# Mutations in a helical minibinder against ribosomal protein bL21

The starting design is a 70-residue minibinder that lays two helices against strands and loops of bacterial large ribosomal subunit protein bL21.

Starting design: HHLSPAEQERRRKIRITSRAIRVVIAVLRELLRQIRENRGDRRKVAMLRESFRDYARILRDLRIELASYQ

Target: MYAVVKTGGKQYRVEENQVLQVELMGDIGESISLTPLMLVDGSTVLAKPSELENVNVNAEIVDRGKSKKITGFTYKNKSNQRRRWGHRQNYNEIKITSISRNK

Backbone model:
């Protein structure tokens, strides 16, 4: 079973217990729900909004990831602009805790 | 001859993956229609184009998966 979900303007194919990186959504330990766009459940594919009303994709924020390391931060070709050191694109790591259909 | 459990599972994966591919293709076609219908709204077109790229990646991954079963 897997779903396609939307978060942060992006779409992801996810499975239960999968960890993925997304734009910052909150604090570590916070439970969140993701908007389902498609569910593939063994023998069934659901993609209509009416079919997805009872589909729930839940996740927990498990970490805050860091941007790619800044290589070559030696300042030899820059005037020590500390703003580049502080400009990190942080993201959350989230763990999919459940994918379910109710009723 | 009875199909082995492994062959039954392979056929099941082919069927469901093929259905998922058809759904994603339908989503991609609808996104193209919406982009054309919303040409005057640059923000909405940008969001629709981003969704198109994500679903196109999902389609590629599904086609690779389907090929691995065949």
């Amino acid at each position: 079973m897997y779903a396609v979900v939307k978060t942060g303007g992006k779409q992801y194919r996810v499975e239960e217990n999968q960890v993925l990186q997304v734009e910052l959504m909150g604090d570590i330990g916070e439970s969140i729900s993701l908007t389902p766009l498609m569910l593939v459940d063994g023998s069934t594919v659901l993609a209509k909004p009416s079919e997805l009303e009872n589909v729930n994709v839940n996740a927990e924020i498990v970490d805050r990831g860091k941007s790619k390391k800044i290589t070559g931060f030696t300042y030899k070709n820059k005037s020590n602009q500390r703003r580049r050191w502080g400009h990190r694109q942080n993201y959350n790591e989230i763990k999919i805790t459940s994918i379910s259909r109710n009723k | 001859h009875h199909l082995s459990p492994a062959e039954q599972e392979r056929r099941r994966k082919i069927r469901i993956t093929s259905r998922a591919i058809r759904v994603v293709i339908a989503v991609l076609r609808e996104l193209l229609r919406q982009i054309r219908e919303n040409r005057g709204d640059r923000r909405k077109v940008a969001m629709l184009r981003e969704s198109f790229r994500d679903y196109a990646r999902i389609l590629r991954d599904l086609r690779i998966e389907l090929a691995s079963y065949q």

On binder helix 1, Ile16, Val23 and Val24 cover a target patch that includes Met38, Val40 and Val45, while the binder's Arg12 and Arg19 hydrogen bond to an adjoining loop. Helix 2 gathers around target Val4 and Gln11, flanked by salt bridges from binder Glu50 and Glu65 to target Lys10 and Arg13, respectively. All structures and effects described here are computed, not measured. Each candidate is made from, and compared with, the best design so far, called the incumbent.

## 1. L62K

Predicted binding strength for the L62K variant is far lower than for the incumbent. Leu62, on binder helix 2, only grazes target Tyr2 and Arg13, yet with lysine the binder cannot be placed reliably. A positive charge near that arginine may be unfavorable.

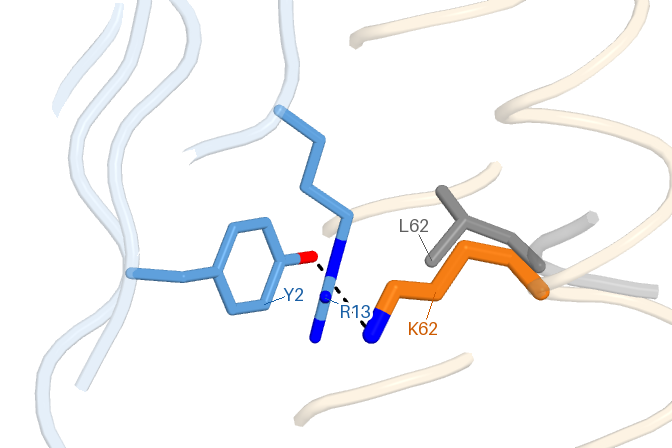
L62K beside target Tyr2 and Arg13, with the old side chain gray, the new one orange and target residues blue. Each close-up shows one of several predicted models, with close polar atoms joined by dashes; the text goes by what most predictions agree on, which may be fewer bonds.

## 2. D54P

For binding to the target, D54P is predicted to be highly beneficial, and this candidate becomes the incumbent. Binder Asp54 contacts target Gln11; proline has a backbone hydrogen bond with that residue and rests against target Lys6.

The binder also shifts. Its Ala20 and Val27 meet target Val45 and Ala47, respectively, and its Tyr55 hydrogen bonds to the backbone of target Leu37, while its Arg12 and Ile16 lose contacts. The gain may owe more to this new seating than to proline's own contacts.

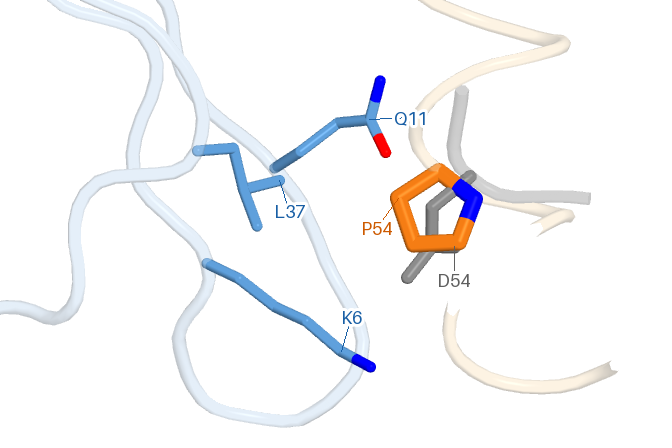
D54P with target Lys6, Gln11 and Leu37, the old binder superposed on the new pose.

## 3. A20Y+R57E+E65W

If the binder undergoes A20Y+R57E+E65W, its complex is expected to form much less readily. In the incumbent, these positions contact target Val45, Gln11 and Arg13, respectively; the candidate has no dependable pose. Crowding by tyrosine or loss of the Glu65 salt bridge could contribute, but the effects are not separated.

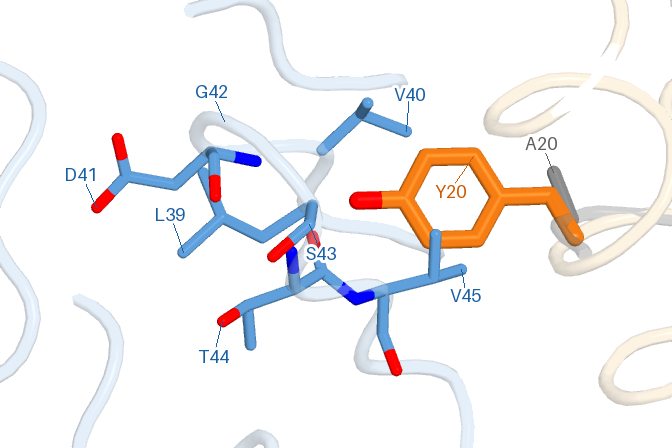
A20Y overlaid on the earlier pose, with target residues Leu39 through Val45.

## 4. I58V

Computed binding strength for I58V falls far below the incumbent's. Binder Ile58 nestles against target Val4, Leu37 and Met38, whereas valine, one carbon smaller, only brushes them. Binder Pro54 also loses its hydrogen bond with target Gln11. This hydrophobic patch apparently needs isoleucine's reach.

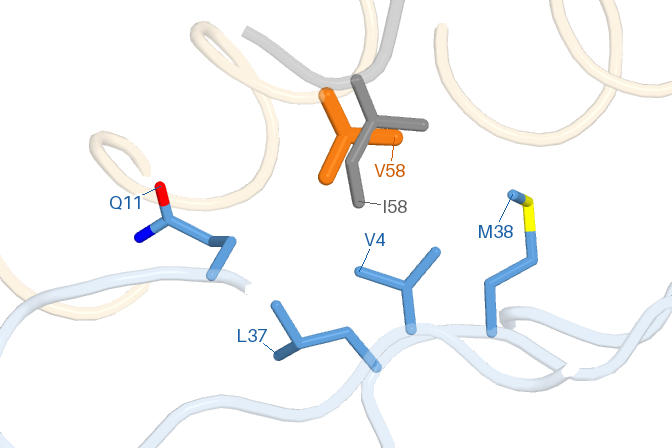
I58V with target Val4, Gln11, Leu37 and Met38.

## 5. V23L

For modelled binding, V23L is very harmful. Val23, on binder helix 1, sits against target Val45, and leucine leaves the docking uncertain. Both side chains are hydrophobic, so the likely difficulty is fitting a longer, differently branched one into a close contact.

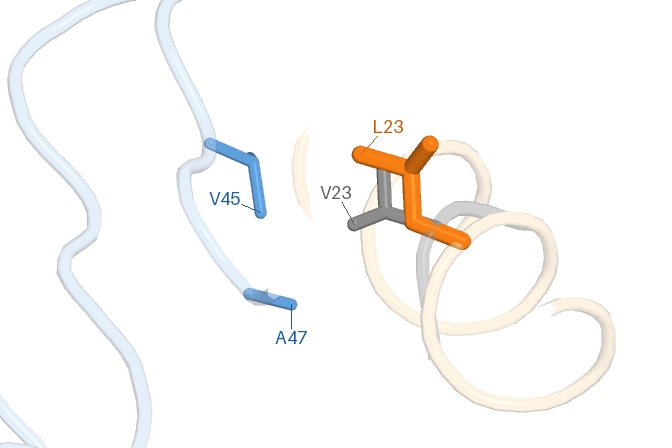
V23L with target Val45 and Ala47.

## 6. E37A+R57L+D61N

With E37A+R57L+D61N, the complex is predicted to form more readily, and all three mutations are carried forward. Binder Leu57 lies against target Gln11, as arginine does, while binder positions 37 and 61 make no persistent contact before or after. Binder Leu62 gains packing with target Met38, and binder Ile16 leaves target Gly42. A snugger helix 2 may explain the gain, although no single mutation can be credited.

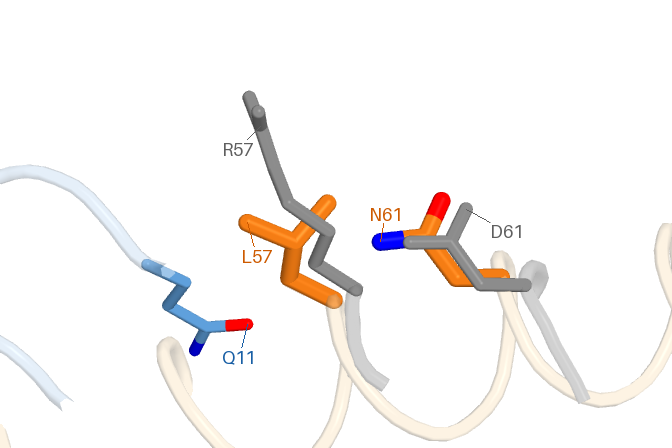
R57L and D61N with target Gln11.

## 7. L57H

Predicted binding strength for L57H is about level with the incumbent, which is retained. Histidine leans on target Gln11 just as leucine does, suggesting that this contact accepts a more polar side chain.

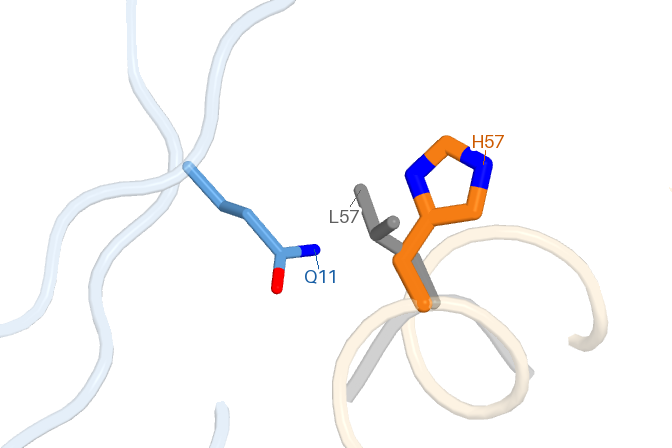
L57H with target Gln11.

## 8. L57I

For computed binding, L57I is essentially inconsequential, and binder Leu57 stays. Isoleucine preserves the contact with target Gln11, so side-chain branching seems to matter little here.

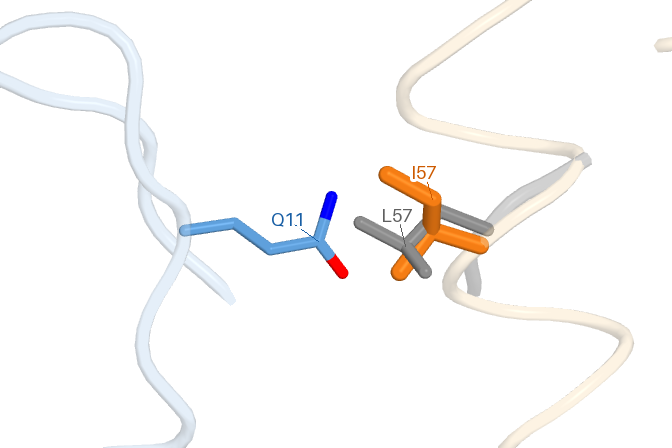
L57I with target Gln11.

## 9. I58K

If the binder acquires I58K, its complex is expected to form far less readily. Isoleucine's packing with target Val4, Leu37 and Met38 gives way to an unresolved binding mode. Lysine is long enough, but burying its charge among nonpolar side chains is probably costly.

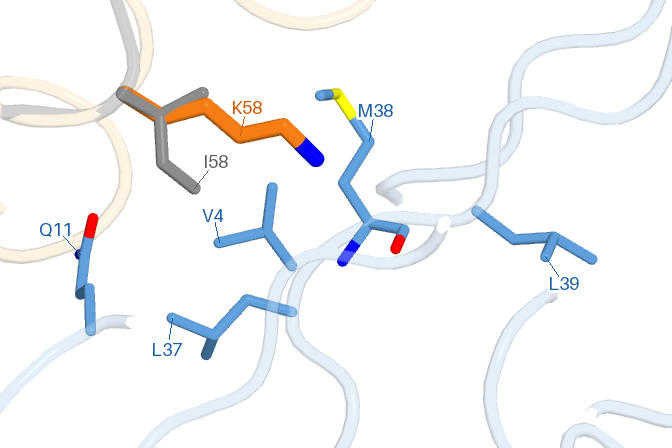
I58K overlaid on the earlier pose, with target Val4, Gln11, Leu37, Met38 and Leu39.

## 10. Y55M+I58Q+L62T

Modelled binding strength for Y55M+I58Q+L62T is much lower than for the incumbent. The original residues together cover target Val4, Leu37 and Met38, and binder Tyr55 hydrogen bonds to the target backbone at Leu37 and Ala47. No trustworthy pose remains. Removing the tyrosine hydroxyl and making the other two positions polar may each contribute.

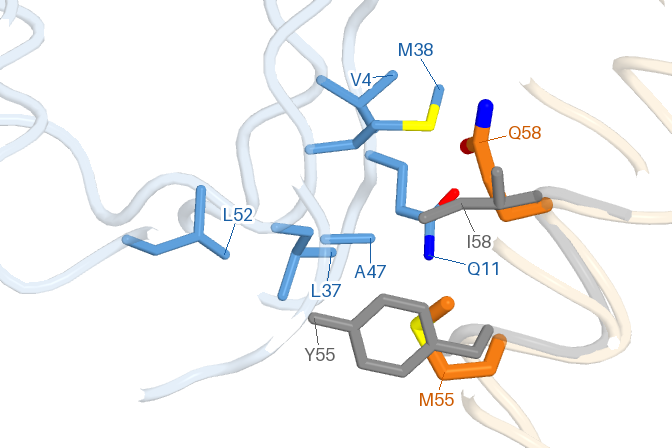
I58Q and Y55M overlaid on the earlier pose, with target residues including Val4, Leu37, Met38 and Ala47.

## 11. Y55V

For binding to the target, Y55V is predicted to be severely harmful. Valine can neither reproduce tyrosine's hydrogen bonds to target Leu37 and Ala47 nor offer as much packing surface. The binder no longer docks convincingly, consistent with its Tyr55 serving as an anchor.

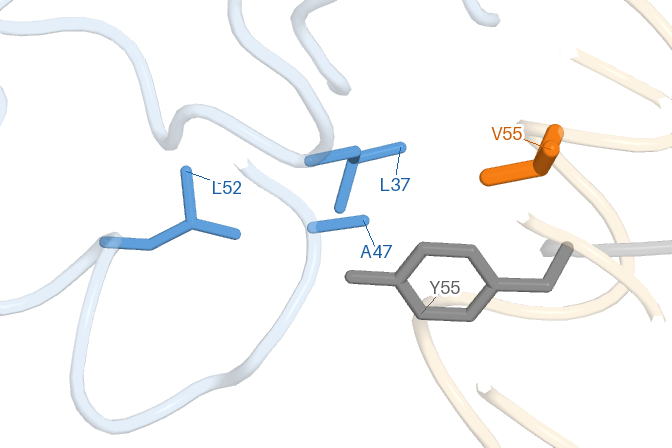
Y55V with target Leu37, Ala47 and Leu52.

## 12. V27L+L62E+E65H

After V27L+L62E+E65H, the complex is expected to form much less readily. In the incumbent, Val27 touches target Ala47 and Lys48, Leu62 meets target Met38, and Glu65 pairs with target Arg13. The candidate cannot be positioned with confidence. Added bulk, a charge beside methionine and a lost salt bridge are all possible causes.

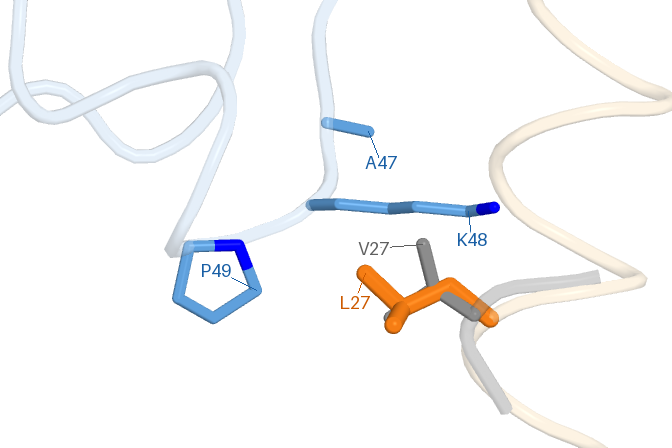
V27L with target Ala47, Lys48 and Pro49.

## 13. A20W

Predicted binding strength for A20W is far below the incumbent's. The methyl group of binder Ala20 fits against target Val45, and tryptophan yields no reliable arrangement. Helix 1 probably lies too close to the target here to admit an indole ring.

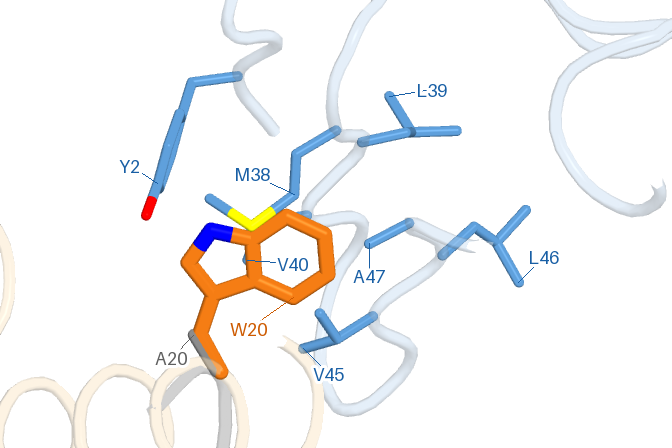
A20W overlaid on the earlier pose, with target residues including Tyr2, Met38, Val40 and Val45.

## 14. R19P

For computed binding, R19P is strongly detrimental. Binder Arg19 hydrogen bonds to the backbone of target Ser43 and lies along target Val45; with proline, the pose is uncertain. Proline cannot donate that bond and may also distort helix 1.

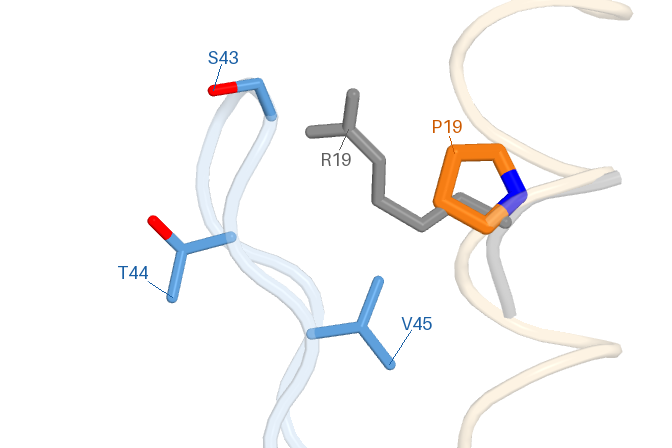
R19P overlaid on the earlier pose, with target Ser43, Thr44 and Val45.

## 15. A20D

If the binder undergoes A20D, its complex is predicted to form far less readily. Alanine's contact with target Val45 is replaced by no well-defined interface. Aspartate brings both charge and extra volume to a nonpolar surface, which, taken with A20W, suggests a need for a small, uncharged residue.

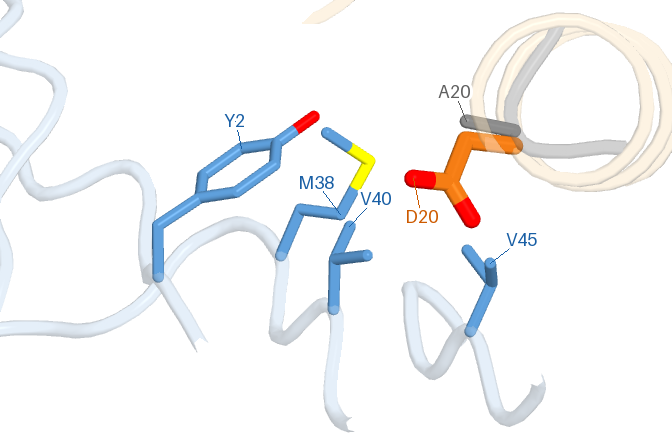
A20D overlaid on the earlier pose, with target Tyr2, Met38, Val40 and Val45.

## 16. P54D

Modelled binding strength for P54D is higher than for the incumbent, and the mutation is carried forward. The restored aspartate keeps the backbone hydrogen bond with target Gln11, packs against target Lys6 and Leu37, and forms a salt bridge with that lysine. Binder Glu50 pairs with the same lysine, while binder Val27 loses contact with target Lys48.

In the starting design, Asp54 has no such salt bridge. The pose adopted in candidate 2, perhaps maintained by the mutations of candidate 6, may now put its charge to better use. This would explain why both a mutation and its later reversal are favored.

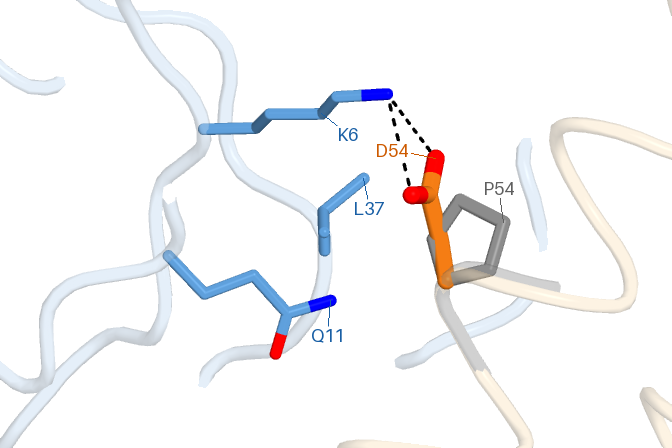
P54D with target Lys6, Gln11 and Leu37.

## 17. E65K

For predicted binding, E65K is very harmful. Binder Glu65 forms a salt bridge with target Arg13, whereas lysine finds no lasting partner. The pose shifts, and binder Asp54 loses its packing with target Leu37. Exchanging attraction for repulsion plausibly loosens this end of helix 2.

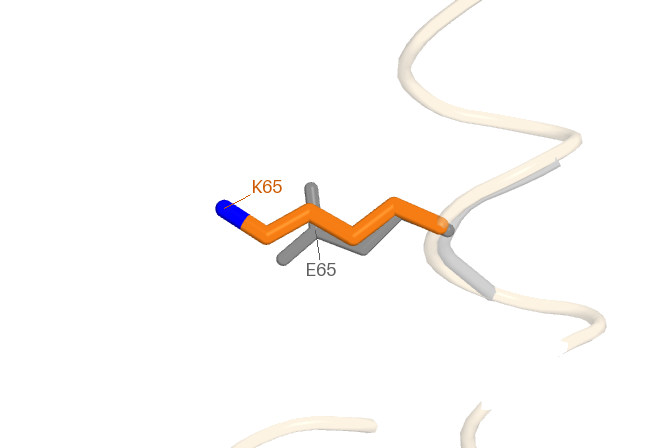
E65K with the old binder superposed on the new pose and no target residue near enough to draw.

## 18. I16L

With I16L, the complex is expected to form about as readily, so the incumbent stands. Binder Ile16 skims target Val40, Gly42 and Val45, while leucine settles against target Val40 and Ser43. Binder Val27 also regains target Lys48. The added contacts do not explain the unchanged outcome.

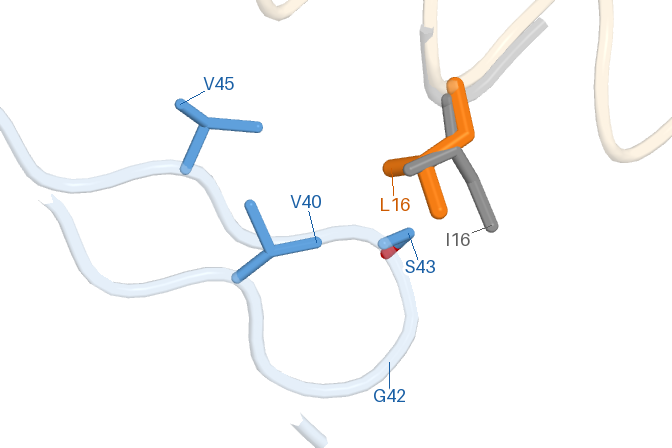
I16L with target Val40, Gly42, Ser43 and Val45.

## The final design and what the target wants

The best design is candidate 16, predicted to bind far better than the start. Because binder position 54 returns to aspartate, its net change is E37A+R57L+D61N.

Final design: HHLSPAEQERRRKIRITSRAIRVVIAVLRELLRQIRANRGDRRKVAMLRESFRDYALILRNLRIELASYQ

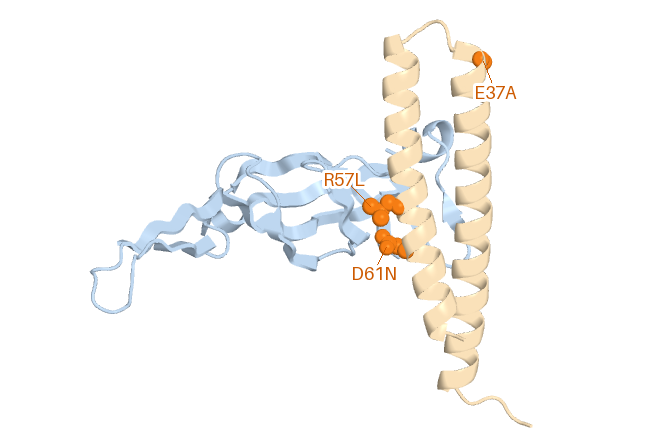
The final complex, with the target pale blue, the binder pale orange and side chains that differ from the start as orange spheres.

The predictions favor a closely fitted hydrophobic center. On binder helix 2, Ile58 covers target Val4, Leu37 and Met38, Leu62 adds nonpolar contact with that methionine, and Tyr55 combines packing with hydrogen bonds to the target backbone. On binder helix 1, small Ala20 and compact Val23 suit target Val45, with the binder's Arg19 reaching target Ser43 and its Val27 resting on target Ala47.

Around this center, they favor acidic side chains facing basic ones: binder Glu50 and Asp54 at target Lys6, where the pose allows, and binder Glu65 at target Arg13. Binder position 57 accepts leucine, isoleucine or histidine, and position 16 accepts isoleucine or leucine. The predictions argue against extra bulk at binder positions 20 and 23, smaller side chains at 55 and 58, charge at 20, 58 or 62, proline at 19, and charge reversal at 65.